Nanobody substitutions against a Flavobacteriaceae STAS/SEC14 domain protein

The target was a STAS/SEC14 domain-containing protein from Flavobacteriaceae, possibly a single domain of it. Its site was a mostly helical surface, with hydrophobic side chains alongside polar and charged ones. Nothing was measured: all structures and outcomes here were computed predictions.

Target sequence: MISTFEFADNVAGILIKEDLTSEIMEQVHQLILEQVNFDEKINLYVEIEDGLHVSMPAFFKDVTFKFKNSAKFNKIAVVTNLDWFQNMMEIKDLLMEADVKSFTIENRLKAISWIAE

Starting nanobody: EVQLVESGGGLVQPGRSLTLSCAASGFTDGIAITGWYRQAPGKQRELVAAILIRVKGYADSVKGRFTISRDNAKNSIYLQMNSLRPEDTALYYCARERLSRDEDDILYWGQGTQVTVSS

Structure prediction before any mutation:
């Protein structure tokens, strides 16, 4: 299940509760694009439930999406206990203008505080 | 003209190794996802390994046995295939997707190189 919510003005929230295949990742990306504003960058909060699997094709699809849409985002908070984001963090500055941070689920409140600054 | 040319395929016994090469030409500089796909008879083409900058990914079926690498000076990528199994038998394709903010991405394919693993 993929849920969207409006967290605050100019912050789009997404909660992911299923394995990330290429098809599911594309659905996530479409939901994100529906939140994008013409006039200003948005902040993005993505939470991924513990114990989920991200396929290699889905991972690279997400990299491509973030690269192509980097100018649309100011801050991106990724809240998850999954280890796969370390690969993204190694190259994020080469791909994106946006500030990207990952947080464990235990540190959800830190992510909320950071995205609101 | 954009080209991807694979080489290094062949017939080998189970447990042996092969190295596939993919030489790229005609591409402009830029960030690209480059990788290897394979297609066995009667099956869909599947992504086996991919590389972007320093980040590498592998299909679960080949983790620990295959290694992707890139030599930027030769504009080439490689797939080192160790401990080959009969189920690795397939036509292996090199593929490259240049990332662009201004255009749709285009996925380019080589013609493929056959790997056959048989006793």

Numbering is sequential along each chain, not by an antibody scheme, and residues belong to the nanobody unless marked as the target's. Each variant was made from and compared with the template, the best design up to that point, initially the starting nanobody.

1. L99W/S100W changed CDR3, where L99 lay against target T64 and F67 and the S100 backbone hydrogen-bonded to target K68. Computed binding went down sharply, and the template stayed. The variant could not be placed reliably on the target. Adjacent tryptophans may have been too bulky here, though neither was tested alone.

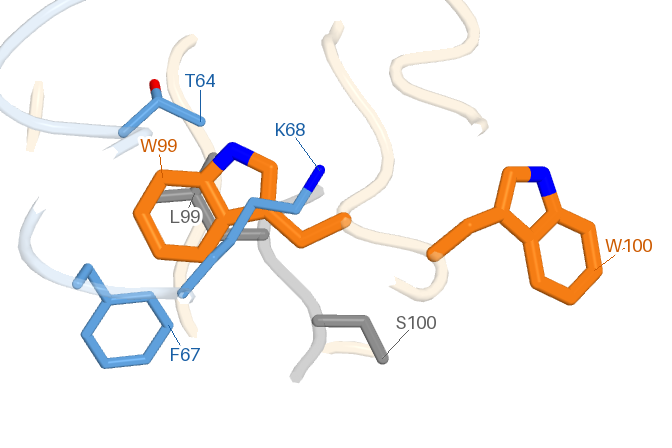
L99W/S100W near target T64, F67 and K68, with old side chains gray, new ones orange and target residues blue. Only one of the repeated predictions is pictured each time, with dashes for its possible hydrogen bonds; the text goes by what most predictions agree on, which may be fewer bonds.

2. I53D/R54T altered CDR2, where I53 touched target I91 and L94 and R54 hydrogen-bonded to the backbone of target E90. The variant outperformed the template in silico and replaced it. D53 kept the contact with target L94, T54 hydrogen-bonded to target E90, and L52 loosened from target F60 and I91. Short polar side chains may have suited this part of the site, but the contacts did not clearly explain the gain.

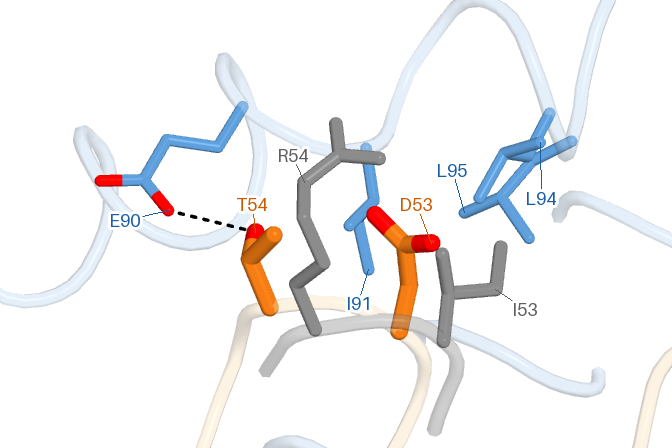
I53D/R54T beside target E90, I91, L94 and L95.

3. D53M/L99T replaced the aspartate next to target L94 and the leucine against target T64 and F67. The pair was predicted to be damaging and was dropped. M53 still met target L94, T99 kept the leucine's partners and added target K68, and R101 gained a hydrogen bond to target S70. Despite the extra contacts, threonine may have covered target F67 less well, or losing the aspartate may have mattered.

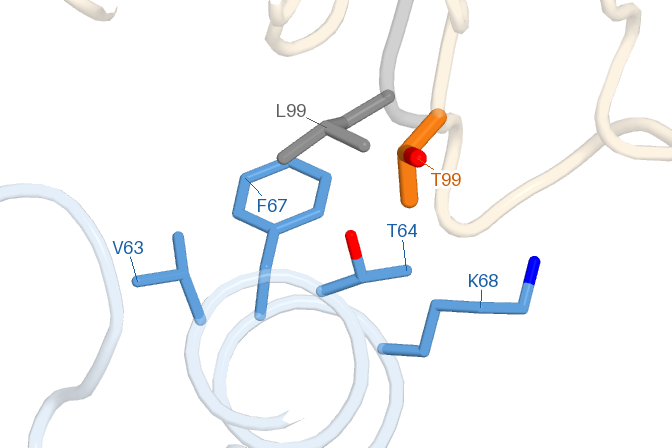
L99T among target V63, T64, F67 and K68.

4. S100H/R101P fell in CDR3. The S100 backbone bonded to target K68, while R101 rested on target F67 and hydrogen-bonded to the backbones of target F67 and L95. The modelled interface deteriorated, so the template stood. H100 kept its backbone bond and P101 still touched target F67, but the arginine's hydrogen bonds were gone. Proline cannot donate such bonds and restricts the loop, making it the likelier cause.

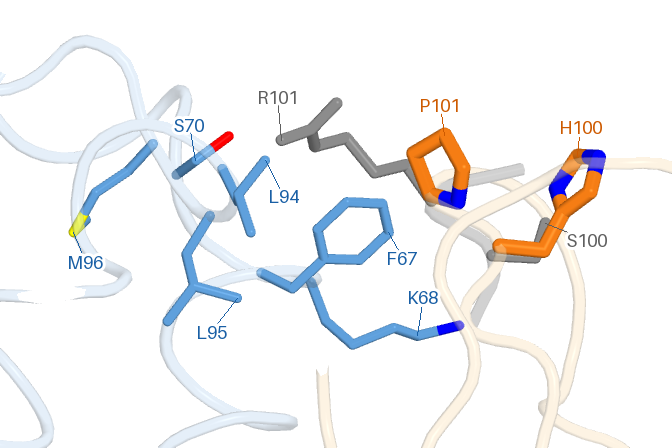
S100H/R101P with target F67, K68, S70 and L95.

5. G57L/Y58F/E103D spanned CDR2 and CDR3. G57 grazed target M56 and F60, Y58 grazed target M56, and the E103 backbone bonded to target K68. Computed binding was essentially unchanged, and the template was kept. L57 settled against target M56, F59 and F60, while F58 and D103 behaved like their predecessors. V55 reached target E90 and R101 bonded to target S70, but L47 lost target P57. The added packing brought no evident net benefit.

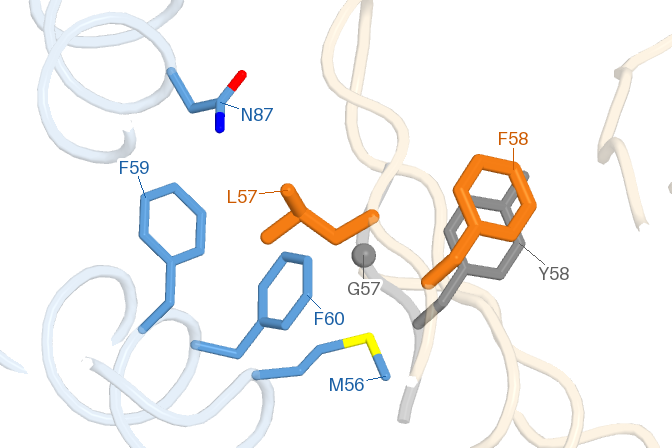
G57L/Y58F near target M56, F59, F60 and N87.

6. A59K/S100R replaced a CDR2 alanine at the fringe of target M56 and the serine whose backbone bonded to target K68. The pair was predicted to be tolerated, without advantage, and was not carried forward. K59 remained peripheral and R100 kept the bond, probably because a main-chain interaction depends little on the side chain.

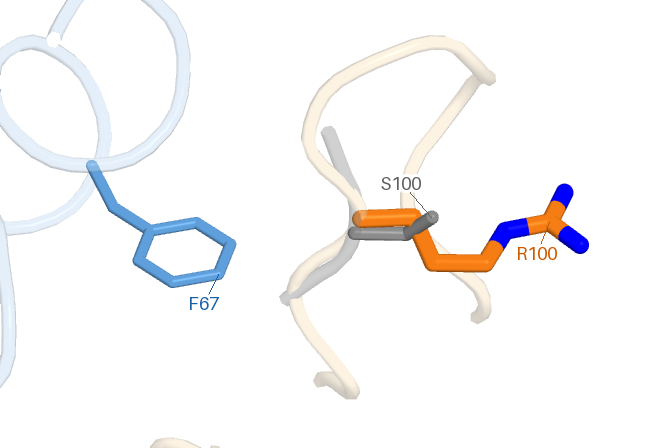
S100R beside target F67.

7. L52W/E103Y introduced aromatics at L52 in CDR2, which lightly contacted target F60, V63, I91 and L95, and at E103, whose backbone bonded to target K68. The variant underperformed badly in silico and was discarded. No dependable binding geometry emerged. Light contact need not mean free space, and tryptophan may have crowded the target's helices, although the tyrosine could also have contributed.

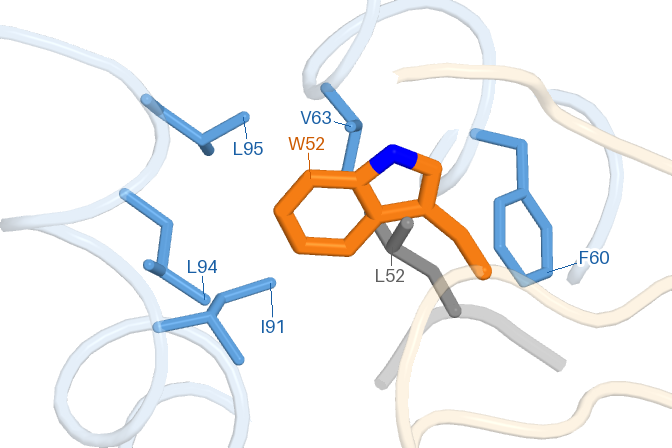
L52W among target F60, V63, I91, L94 and L95.

8. I33L/L99Y changed the CDR1 isoleucine resting on target F60 and the leucine against target T64 and F67. This variant was expected to be a weaker binder and was set aside. Both new residues kept those partners, and L52 and V55 gained contact with target F60. However, the hydrogen bonds from T54 to target E90 and from the E103 backbone to target K68 disappeared, suggesting that the altered shapes shifted how the nanobody sat.

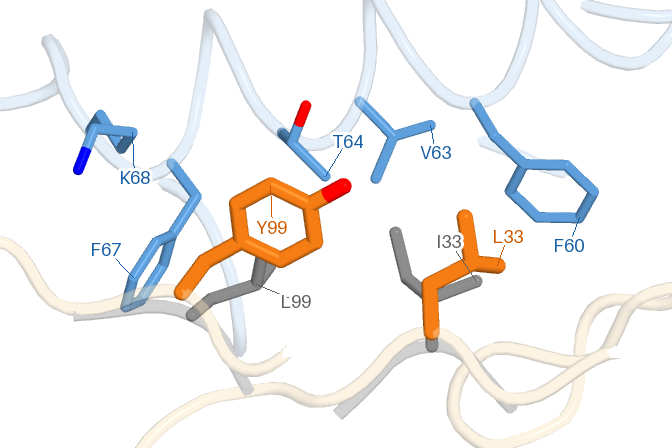
I33L/L99Y with target F60, V63, T64, F67 and K68.

9. I33F/V55W/L99H involved every CDR: I33 contacted target F60, V55 nestled among target F59, N87 and I91, and L99 met target T64 and F67. Computed binding fell steeply, leaving the template in place. The complex was too uncertain for contacts to be read. Rings may have fitted poorly where aliphatic side chains had sat, but no single substitution could be blamed.

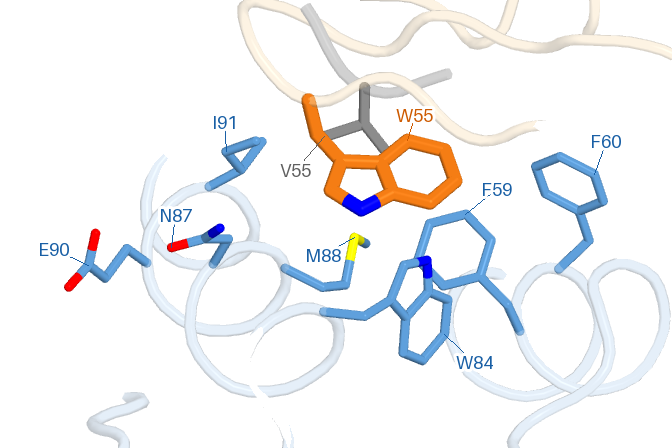
V55W near target F59, F60, N87 and I91.

10. I33M/D53I changed the residue on target F60 and returned position 53, next to target L94, to isoleucine. The variant underperformed in silico and was not kept. M33 held target F60, which L52 and V55 now also touched, and I53 met target I91 and L94. I31 lost target L94, and the T54 and E103 hydrogen bonds vanished as in variant 8. Again, extra hydrophobic contact apparently failed to compensate.

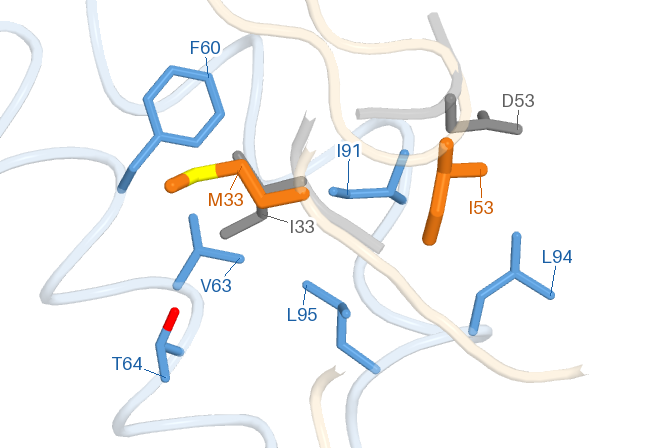
I33M/D53I beside target F60, V63, I91 and L94.

11. T54R/E97L restored arginine in place of the threonine bonded to target E90 and replaced a CDR3 glutamate that skimmed target T64. Computed binding held about level, and the template remained. R54 only brushed target E90, L97 stayed marginal, and R101 gained its bond to target S70. This hinted that D53 mattered more than T54 in variant 2, unless the other changes here masked a loss.

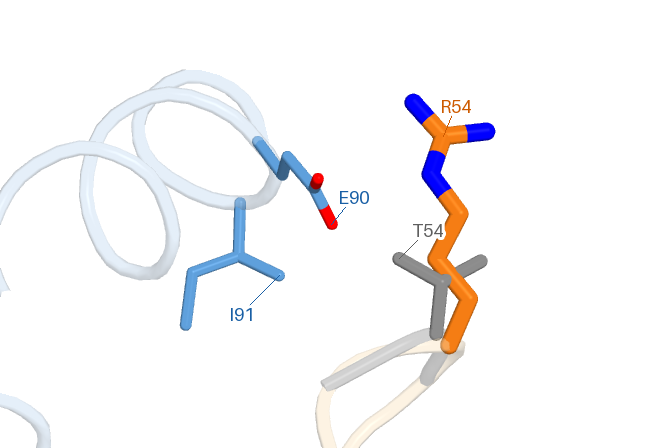
T54R next to target E90 and I91.

12. T54G/S100H/R101P combined the substitutions of variant 4, at residues engaging target F67, K68 and L95, with replacement of the threonine bonded to target E90. The combination was predicted to be severely damaging and was rejected. It yielded no trustworthy placement. Since it fared worse than variant 4, glycine plausibly loosened CDR2 when the hold of CDR3 was already compromised.

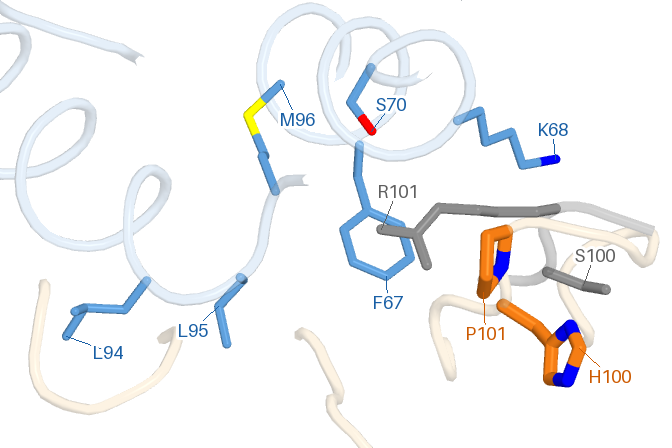
S100H/R101P near target F67, K68, S70 and L95.

13. A50F/G57I enlarged two CDR2 residues: A50 sat against target F60, and G57 lay just within reach of target M56 and F60. Computed binding went down, and the template was retained. F50 contacted target M56, F59 and F60, I57 contacted target M56, F59 and N87, and V55 traded target F59 for target E90. L47 lost target P57, and T54 lost its hydrogen bond. The added bulk seemed to displace its neighbours.

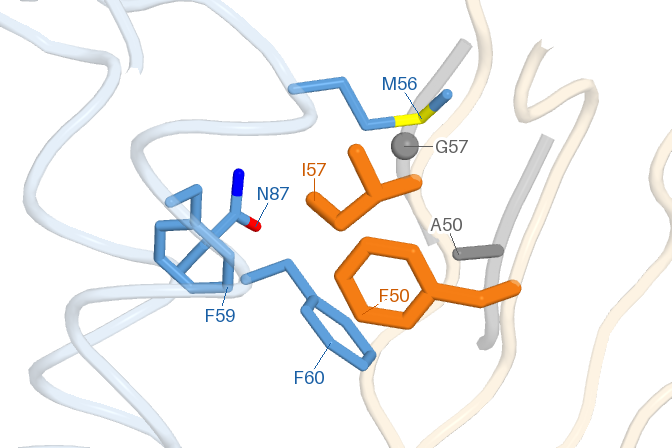
A50F/G57I among target M56, F59, F60 and N87.

14. D29G/T34L/D105N changed two CDR1 residues with no consistent target contact and a CDR3 aspartate that formed a salt bridge with target K68. The modelled interface improved, and this variant became the template. G29 and L34 likewise made no lasting contact, N105 gave up the salt bridge and only grazed target T64, and R101 gained the bond to target S70. That bond had also appeared in variants that did not improve, so the contacts left the gain unexplained; an effect on loop shape was possible.

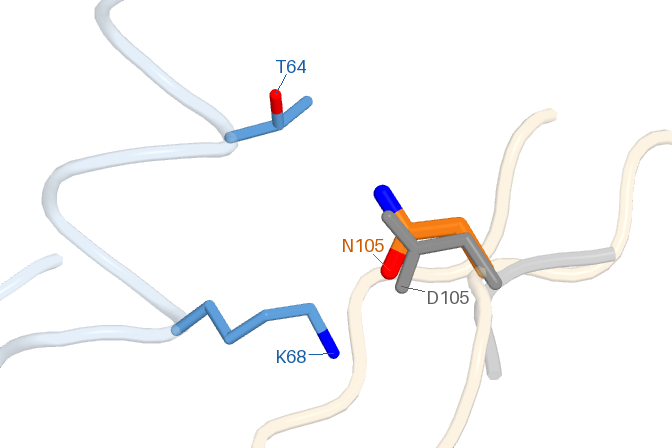
D105N beside target T64 and K68.

15. Y58M/E97L replaced residues in faint contact with target M56 and T64, respectively. The pair was predicted to be advantageous and was carried into the template. M58 and L97 remained just as peripheral, so direct contacts offered no explanation. E97L had been part of a neutral result in variant 11, which pointed tentatively to M58, but both the template and the accompanying substitution had differed.

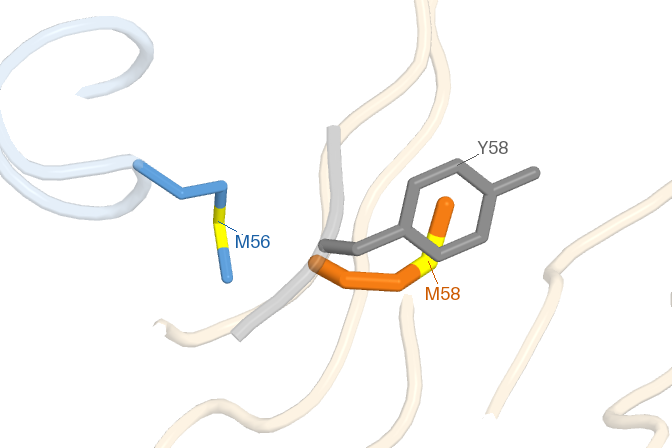
Y58M next to target M56.

16. I33F/D53V replaced the isoleucine on target F60 and the aspartate beside target L94. The variant was expected to be a much weaker binder, and the template stood. Its position on the target could not be settled. Variant 9 had shared both I33F and this outcome, suggesting too little room for phenylalanine against target F60, though losing D53 may have added to the cost.

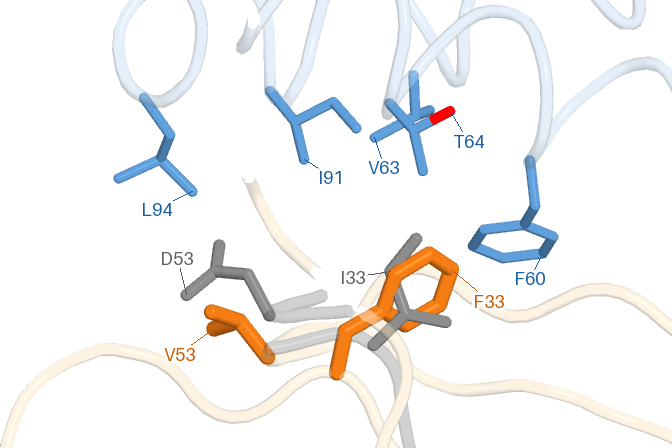
I33F/D53V, laid onto the template's pose, with target F60, V63, T64, I91 and L94.

The best design overall was variant 15, carrying D29G/T34L/I53D/R54T/Y58M/E97L/D105N. It far outperformed the starting nanobody in silico, and its interface was predicted with confidence.

Final nanobody: EVQLVESGGGLVQPGRSLTLSCAASGFTGGIAILGWYRQAPGKQRELVAAILDTVKGMADSVKGRFTISRDNAKNSIYLQMNSLRPEDTALYYCARLRLSRDEDNILYWGQGTQVTVSS

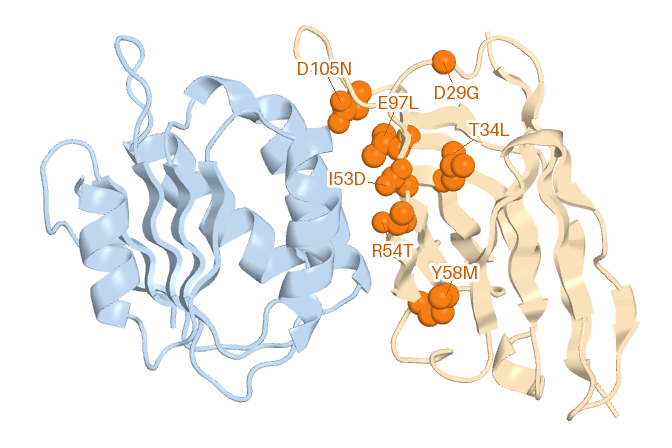
The whole final complex, with the target pale blue, the nanobody pale orange and side chains that differ from the start as orange spheres.

The predictions favored modestly sized aliphatic side chains over the target's hydrophobic surface: I31 on target F67 and L94, I33 and A50 on target F60, framework L47 on target M56 and P57, V55 by target F59 and I91, and L99 on target T64 and F67. Around these they favored polar residues, notably arginine at 101 to bond with target S70 and the backbones of target F67 and L95, and aspartate at 53, paired with T54 facing target E90. Framework D60 bonded to target H53. Positions 100 and 103 held target K68 through their backbones and accepted arginine and aspartate, respectively, while the salt bridge from position 105 was dispensable.

The predictions disfavored variants with aromatic rings at 33, 50, 52, 55 or 99, proline at 101, or a hydrophobic residue at 53, and every variant that replaced I33 or L99 fared worse. Because substitutions always came in groups, these preferences remained inferences. Overall, computed binding benefited from preserving the central packing and its hydrogen bonds while varying the periphery, and additional contacts alone were a poor guide.